# Recognition of a CobQ/CobB/MinD/ParA family protein by a helical minibinder

The starting design was a 90-residue minibinder that lay against a largely helical surface of its target, a CobQ/CobB/MinD/ParA family protein.

Target sequence: MSNRKILSHKIYAVVNQKGGAGKSTTAGHLAYWLNQQCAAIFVDADGQQSGSPWMQDLGINIVQMHDPEQLFEELPVLARQYDAVVVDGPGNAGEITKSILGRCDIAIVPNRPSEFDLRSSGTIVQFVRHVRELRGGMPEAVLFLNAAKGKRSVLLREAQEALSDCPLKLSKIVINDLTCITDAPGQRKTVFQMRSEQALSAATAYNNLFKEVLQVLHDKKIS

Starting binder sequence: MTDKELRRKVLDLYFSDKSRPEIAREFEAVFKQFLADNPDTSPELIRLTKEKLAAYEKAVAAGAPKKEQNRALWEYNTTPIDQKAKQDRQ

Predicted starting complex, target first:
């Protein structure tokens, strides 16, 4: 079974309102995963620039952009030059995030399953909904639960119930809180390049999540 | 008006509380000013932008679903930005 074609010239944005939700690690793993299959570029729009040294270590094309007007103009330009543009968004829902959502094809939204982060993700969900209205159905969006701390079904169920009224797709894939994921930038690797059983488990979860992201984009194609 | 100013005005209009007809009317004024300030604007940019306006007007007149009207308005408003960026790279 093959993942069919990577759709060329697509912009994948990783966004959320809260730091610590795994935005940069998700964006970096996605950029690596895509770059193994096509020509990808990483756009570092995060004010903390945590993804830039990591992408350089991985040999992935990178550009930094923090100006909302520049992002609004340049993201489509980059999408003509590369098969995949991966945007690591800022840790807030300000003008930079609005510019990214105005141009991306898909928004990928990591959410921690614990506590008030699910309510904060409701605000980014409303931003995505608003942009979808403005753009007439774009971007697509996938939410997923990130940094889950074990298999306590109550916390996971509560997170899933809190998101049950969400009009955006919630992935069934959960990314666990694993040291191999948090250590990946410091080790200058992704979990796809590690050999431990925990890294193989994380790589499998990311692979399944990213295939779902591609499937969402494929399903948007007019039949 | 510069390219950056055009992009800023599009962002401001779209994330305002204005109605879609207000956005369309105000963008038309913004684009007219952009053309006045940029007399060397390519005829292709102007033609494509007018095509997108006509598509928007047609969708409104036909009572098309709001999703379709919104997409057409978005394409109208972003076309000159995209065309200018494309032509500046040639």
């Amino acid at each position: 079974m093959s993942n069919r074609k990577i759709l060329s010239h697509k912009i994948y944005a990783v966004v959320n309102q809260k730091g610590g939700a795994g935005k940069s690690t998700t964006a970096g793993h996605l950029a690596y995963w895509l770059n193994q299959q096509c020509a990808a570029i990483f756009v570092d729009a995060d004010g903390q620039q945590s993804g830039s040294p990591w992408m350089q270590d991985l040999g992935i094309n990178i550009v930094q952009m923090h100006d909302p007007e520049q992002l609004f103009e340049e993201l489509p330009v980059l999408a003509r030059q590369y098969d995949a543009v991966v945007v690591d968004g800022p840790g807030n829902a300000g003008e930079i995030t609005k510019s990214i959502l105005g141009r991306c094809d898909i928004a990928i939204v990591p959410n921690r399953p614990s506590e008030f982060d699910l309510r904060s993700s409701g605000t980014i969900v409303q931003f995505v909904r608003h942009v979808r209205e403005l753009r007439g159905g774009m971007p697509e969006a996938v939410l997923f639960l990130n940094a889950a701390k074990g298999k306590r079904s109550v916390l996971l169920r509560e997170a899933q119930e809190a998101l049950s009224d969400c009009p955006l797709k919630l992935s069934k894939i959960v990314i666990n809180d694993l040291t191999c994921i948090t250590d990946a930038p410091g080790q200058r690797k992704t979990v796809f390049q590690m050999r431990s059983e925990q890294a193989l488990s994380a790589a499998t979860a990311y692979n399944n999540l990213f295939k779902e992201v591609l499937q969402v984009l494929h399903d948007k194609k007019i039949s | 008006m510069t390219d950056k100013e055009l992009r800023r005005k599009v962002l401001d209009l779209y994330f305002s509380d204005k109605s879609r007809p207000e956005i369309a009317r105000e963008f038309e004024a913004v684009f007219k000013q952009f053309l006045a300030d940029n007399p060397d604007t390519s005829p292709e940019l102007i033609r494509l932008t007018k095509e997108k306006l006509a598509a928007y007007e047609k969708a409104v007149a036909a009572g098309a679903p709001k999703k379709e009207q919104n997409r057409a308005l978005w394409e109208y408003n972003t076309t000159p930005i995209d065309q200018k960026a494309k032509q500046d790279r040639q």

The binder engaged mainly through helices 1 and 4. Its Val10, Leu11, Trp74, Thr78 and Ile81 gathered around target Phe72, while its Tyr14 and Phe15 met target Leu134. Basic side chains on helix 1 faced the target's acidic Asp67, Glu69, Glu73 and Glu95, and helix 4 reached the target loop at Gly136.

All structures and outcomes here were computed rather than measured, and real binding may differ.

## 1. Arg8Gln

Were the binder to take on Arg8Gln, the predicted result would be essentially no change in binding. On helix 1, Arg8 had formed salt bridges with target Glu69 and Glu95, which the neutral glutamine only grazed. Binder Arg7 gained a bridge to Glu69, perhaps compensating. The edit was not kept.

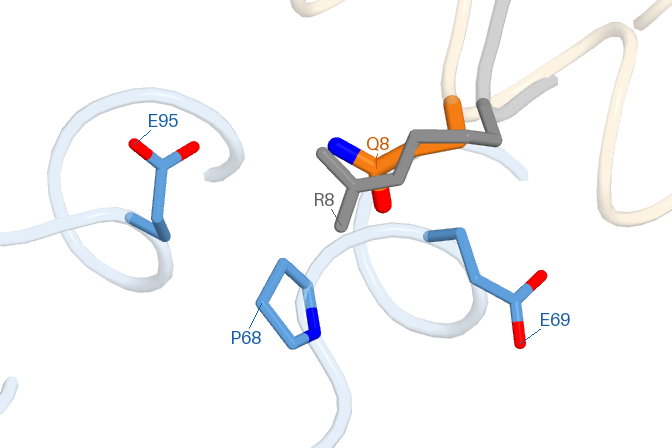
Arg8Gln, with the old side chain in gray, the new in orange, and target Pro68, Glu69 and Glu95 in blue. Each close-up shows one of several predicted models, with close polar atoms joined by dashes; the text follows the consensus of the predictions, so the two can differ.

## 2. Asp82Glu

After Asp82Glu, modelled binding deteriorated, and the aspartate stayed. The longer glutamate preserved the salt bridge from helix 4 to target Arg103 and also leaned against that residue, but binder Phe15 lost contact with target Leu134. The extra methylene may have shifted the binder's seating.

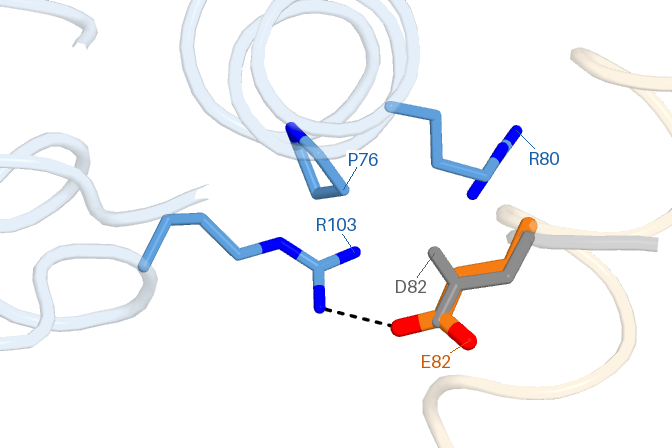
Asp82Glu beside target Pro76, Arg80 and Arg103.

## 3. Leu11Gln

The Leu11Gln variant was expected to bind less avidly than the best design so far and was set aside. Leu11, on helix 1, had rested against target Glu69 and Phe72. Glutamine still met Phe72 and hydrogen-bonded to target Ser99, but binder Val10 left Phe72 and binder Lys4 lost its salt bridge to target Asp67. The polar bond apparently could not replace leucine's nonpolar fit.

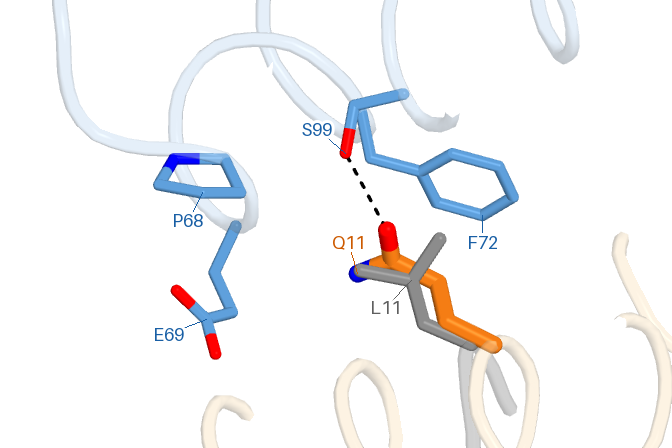
Leu11Gln among target Pro68, Glu69, Phe72 and Ser99.

## 4. Trp74Met

For Trp74Met, the predicted result was a large loss of binding, so tryptophan remained. Its indole had extended from helix 4 to target Phe72, Gly102 and Arg135. With methionine, the binder could not be placed reliably on the target. No new contacts could be assigned, but the result suggested that a slender, flexible chain was a poor substitute for the broad ring.

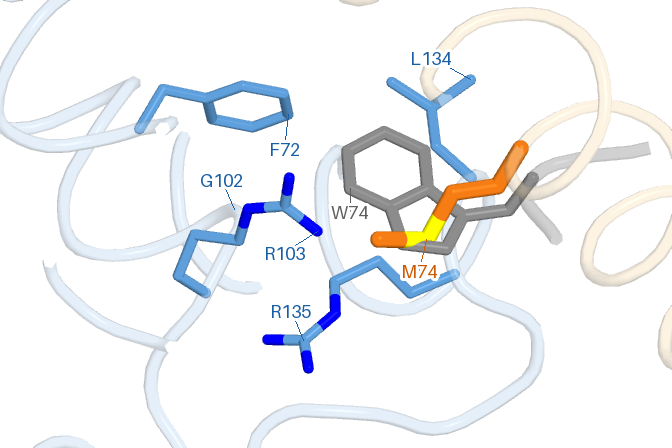
Trp74Met with target Phe72, Gly102, Arg103, Leu134 and Arg135.

## 5. Asn70Tyr

With Asn70Tyr, computed binding weakened, and the edit was dropped. Asn70, on helix 4, had hydrogen-bonded to the backbone of target Glu133, whereas tyrosine merely lay against that residue. The compact amide probably suited this backbone site better than a bulky ring.

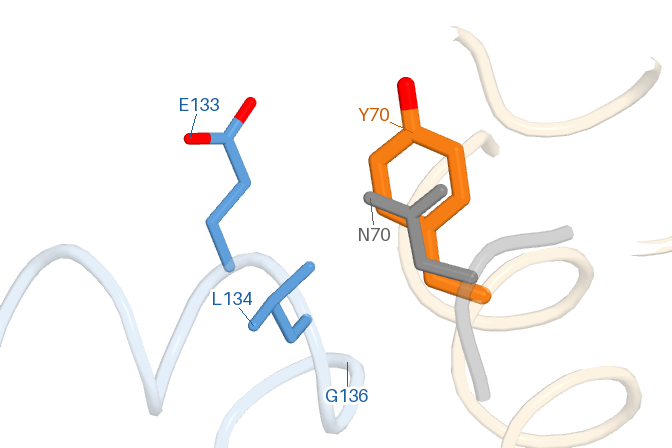
Asn70Tyr near target Glu133, Leu134 and Gly136.

## 6. Leu11Glu

The Leu11Glu variant was predicted to bind far less avidly than the best design so far and was discarded. Like glutamine, glutamate touched target Phe72, gave up target Glu69 and hydrogen-bonded to target Ser99. It also brought a negative charge close to target Glu95. Repulsion and the cost of partly burying a carboxylate plausibly explained the heavier penalty.

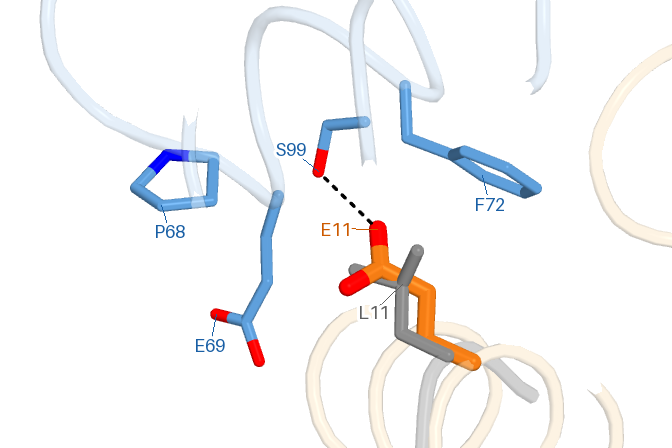
Leu11Glu among target Pro68, Glu69, Phe72 and Ser99.

## 7. Arg71Lys

Giving the binder Arg71Lys produced no appreciable change in predicted binding. Arg71, on helix 4, had hydrogen-bonded to the backbone of target Gly136 while lying near the like charge of target Lys220. Lysine only brushed target Arg135 and Gly136, so a lost bond and a relieved repulsion may have cancelled. Arginine was retained.

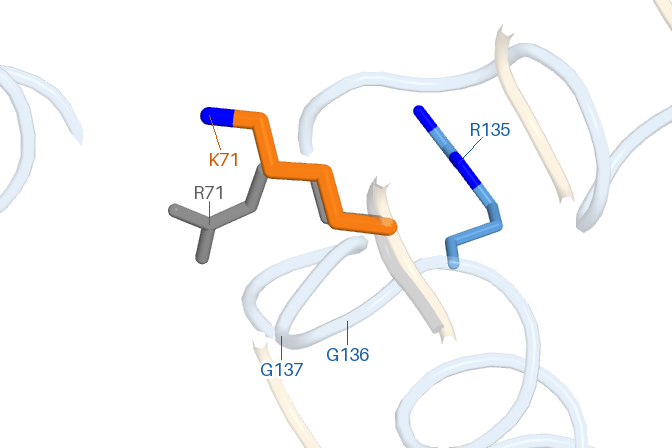
Arg71Lys beside target Arg135, Gly136 and Gly137.

## 8. Leu11Ser

Following Leu11Ser, modelled binding declined, and leucine stayed. The small serine made no lasting contact with the target. Binder Tyr14 gained contacts with target Phe72, Lys98 and Gly102, but binder Lys4 and Arg7 lost interactions with the acidic patch. Together with steps 3 and 6, this suggested that position 11 needed nonpolar bulk.

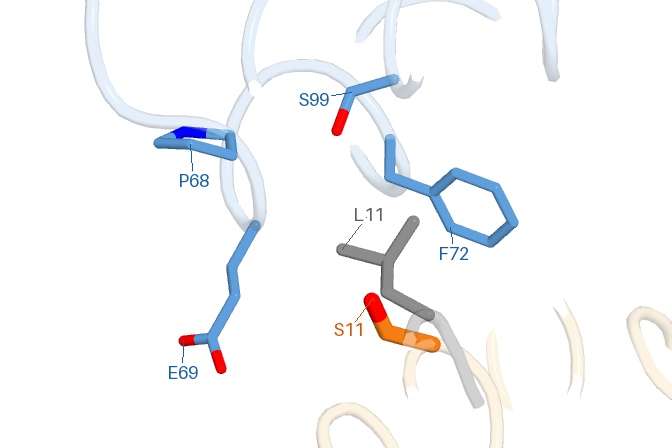
Leu11Ser with target Pro68, Glu69, Phe72 and Ser99.

## 9. Lys67Glu

The Lys67Glu variant was expected to bind more avidly than the starting design, and it became the best design so far. Both side chains reached from helix 4 to target Gly136, but lysine had also placed a positive charge near target Lys220. No new salt bridge appeared, so the gain probably came from removing that repulsion.

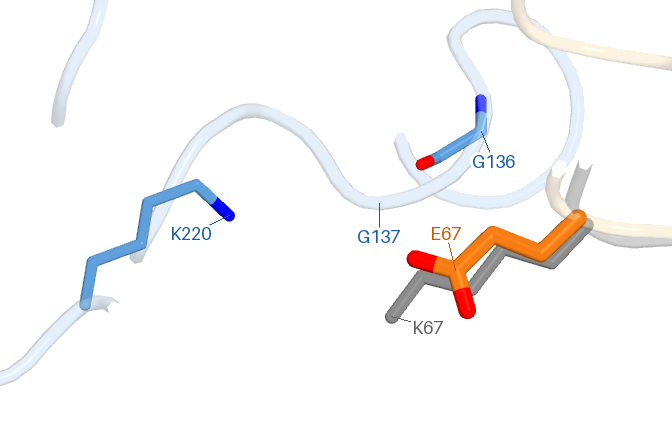
Lys67Glu near target Gly136, Gly137 and Lys220.

## 10. Ile81Ser

Adding Ile81Ser to the Glu67 design brought a large predicted loss of binding, and the edit was rejected. Ile81, on helix 4, had nestled against target Phe72 and Glu73. Serine hydrogen-bonded to Glu73 but gave up the aromatic ring, probably the main cost. Binder Arg89 also moved from target Val77 toward the like-charged target Arg80.

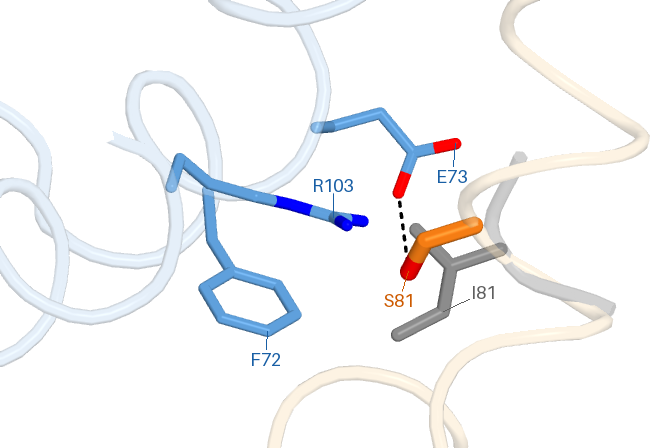
Ile81Ser beside target Phe72, Glu73 and Arg103.

## 11. Arg7Gly

After Arg7Gly, computed binding remained comparable, and the edit was not adopted. Arg7, on helix 1, had formed a salt bridge with target Glu73 and a hydrogen bond to the backbone of target Glu69. Glycine scarcely reached target Phe72. Contacts gained by binder Arg20 and Arg71 may have offset the loss, or the exposed polar bonds may have contributed little.

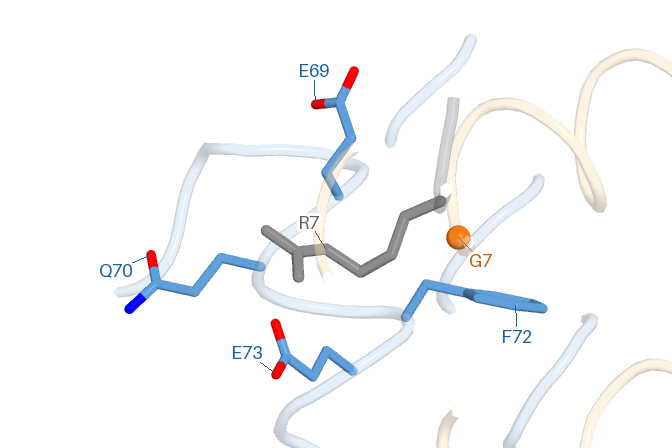
Arg7Gly with target Glu69, Gln70, Phe72 and Glu73.

## 12. Thr78Leu

The Thr78Leu variant was predicted to bind less avidly than the best design so far, so threonine remained. At this helix 4 position, both residues touched target Phe72 and Arg103. The contacts did not explain why the larger, more hydrophobic leucine fared worse.

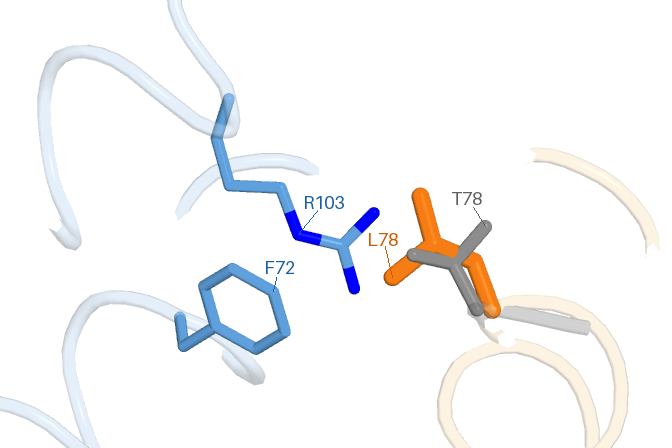
Thr78Leu beside target Phe72 and Arg103.

## 13. Lys4Asn

For Lys4Asn, the expected result was a loss of binding, and lysine stayed. Near the start of helix 1, asparagine preserved the contact with target Glu69 but lost the salt bridge to target Asp67. A short, neutral amide seemed a poorer match for this acidic edge.

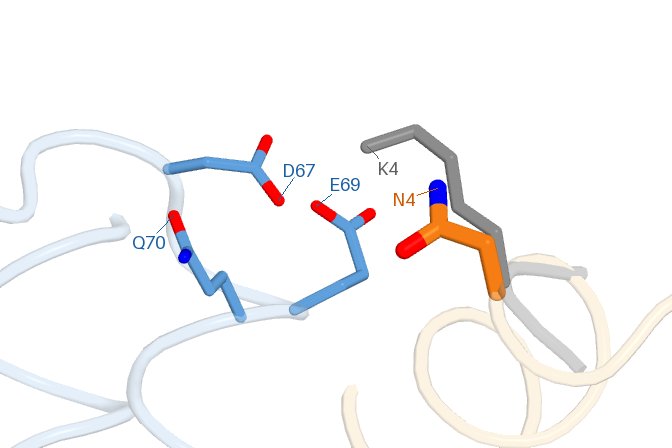
Lys4Asn near target Asp67, Glu69 and Gln70.

## 14. Phe15Val

With Phe15Val, modelled binding deteriorated, and the edit was dropped. From helix 1, phenylalanine had spanned target Lys98 and Val131, whereas valine reached only Lys98. Binder Tyr14 picked up the Val131 contact, but this apparently did not make up for the missing ring surface.

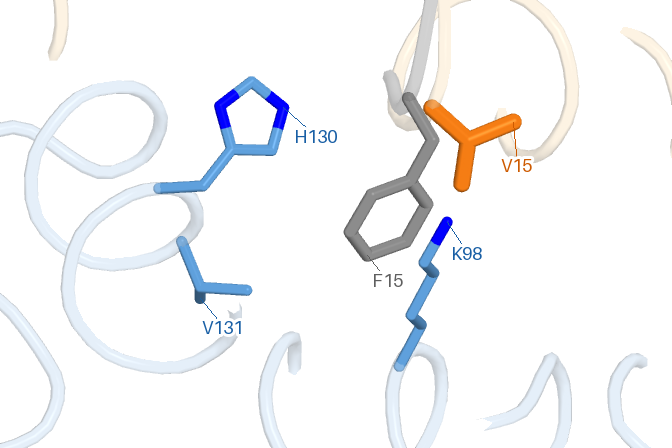
Phe15Val with target Lys98, His130 and Val131.

## 15. Phe15Gln

The Phe15Gln variant was expected to bind far less avidly than the best design so far and was discarded. Glutamine held no stable contact with the target, and binder Lys4 lost its bridge to target Asp67. Read alongside valine, this suggested that both size and nonpolar character mattered at position 15.

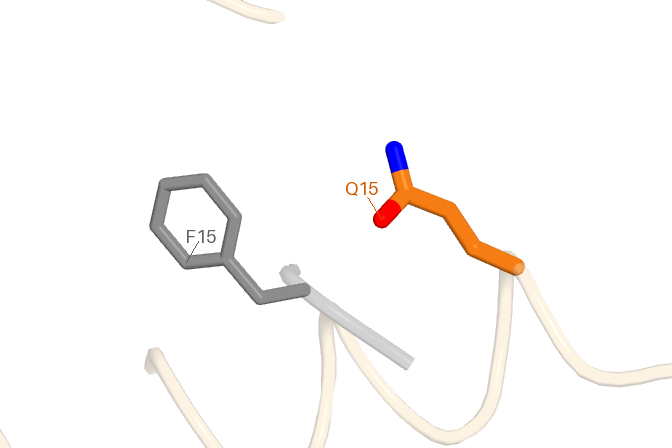
Phe15Gln, with the old binder laid onto the new pose and no target residue close enough to be drawn.

## 16. Ala85His

Introducing Ala85His led to a predicted loss of binding, so alanine remained. Ala85, on helix 4, had sat against target Glu73. Histidine also reached target Val77, but the distant salt bridge between binder Lys4 and target Asp67 disappeared. The added bulk may have tilted the binder.

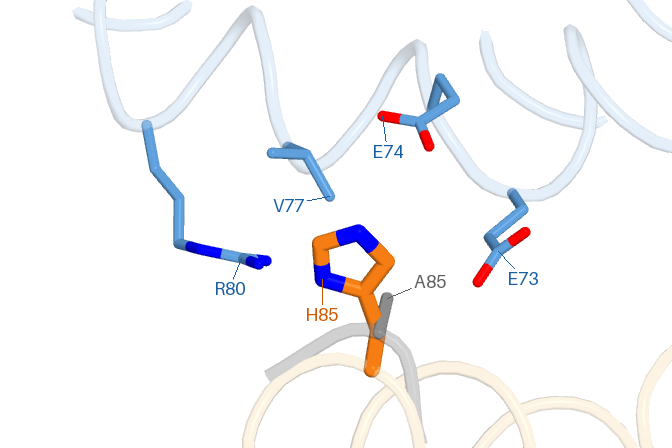
Ala85His among target Glu73, Glu74, Val77 and Arg80.

## 17. Tyr14Leu

After Tyr14Leu, computed binding improved, and the edit joined Lys67Glu in the best design so far. On helix 1, tyrosine had touched target Leu134, whereas leucine met target Phe72. Binder Trp74 gained contact with Leu134, although binder Val10 and Phe15 lost target Phe72 and Val131, respectively. The smaller, wholly nonpolar side chain may have let the hydrophobic centre settle more snugly.

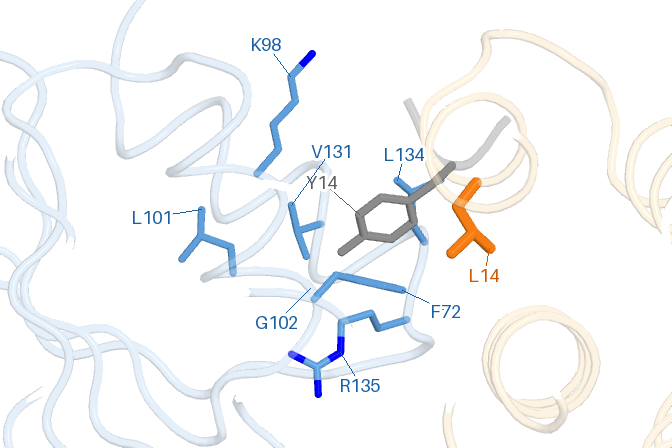
Tyr14Leu with target Phe72, Lys98, Gly102, Val131 and Leu134.

## 18. Ala85Leu

The Ala85Leu variant was predicted to bind less avidly than the best design so far and was set aside. Leucine touched target Glu73 as alanine had, but binder Ile81 lost its hold on target Phe72 and Glu73. As with histidine, a larger residue here seemed to disturb contacts elsewhere.

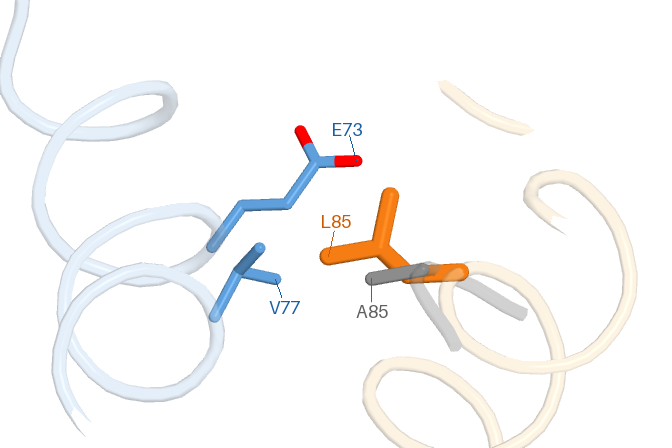
Ala85Leu beside target Glu73 and Val77.

## The final design and what the target wanted

The best design overall carried Lys67Glu and Tyr14Leu. Its interface was modelled with confidence, and its predicted binding was far better than that of the starting design.

Final binder sequence: MTDKELRRKVLDLLFSDKSRPEIAREFEAVFKQFLADNPDTSPELIRLTKEKLAAYEKAVAAGAPKEEQNRALWEYNTTPIDQKAKQDRQ

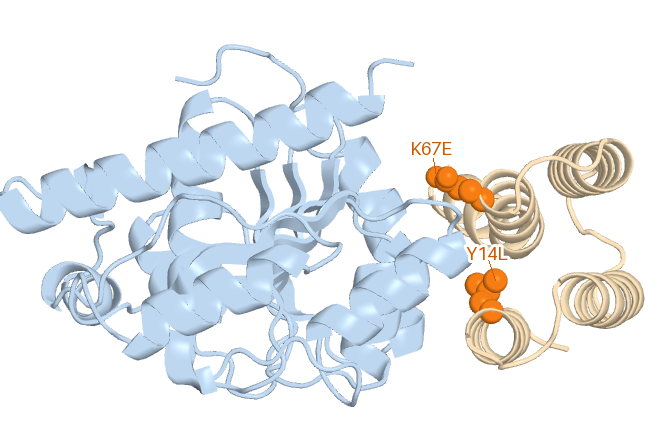
The whole final complex, with the target pale blue, the binder pale orange and the side chains changed by Tyr14Leu and Lys67Glu as orange spheres.

The predictions favored a close nonpolar fit around target Phe72, supplied by binder Leu11, Leu14, Ile81 and the large ring of Trp74, with the aromatic binder Phe15 against target Lys98 and Leu134. Polar replacements at binder positions 11, 15 and 81 were disfavored, even when they added a hydrogen bond. Extra bulk was also best avoided along helix 4, where Thr78 and Ala85 outperformed the larger residues tried.

Around this centre, the predictions favored binder Asn70 for its bond to the backbone of target Glu133, the short binder Asp82 opposite target Arg103, and glutamate over lysine at binder position 67, near target Lys220. Lysine was preferred to asparagine at binder position 4, although its salt bridge was absent from the final interface. Binder positions 7, 8 and 71 each tolerated the one replacement tried, which suggested more freedom at these charged sites than in the hydrophobic centre.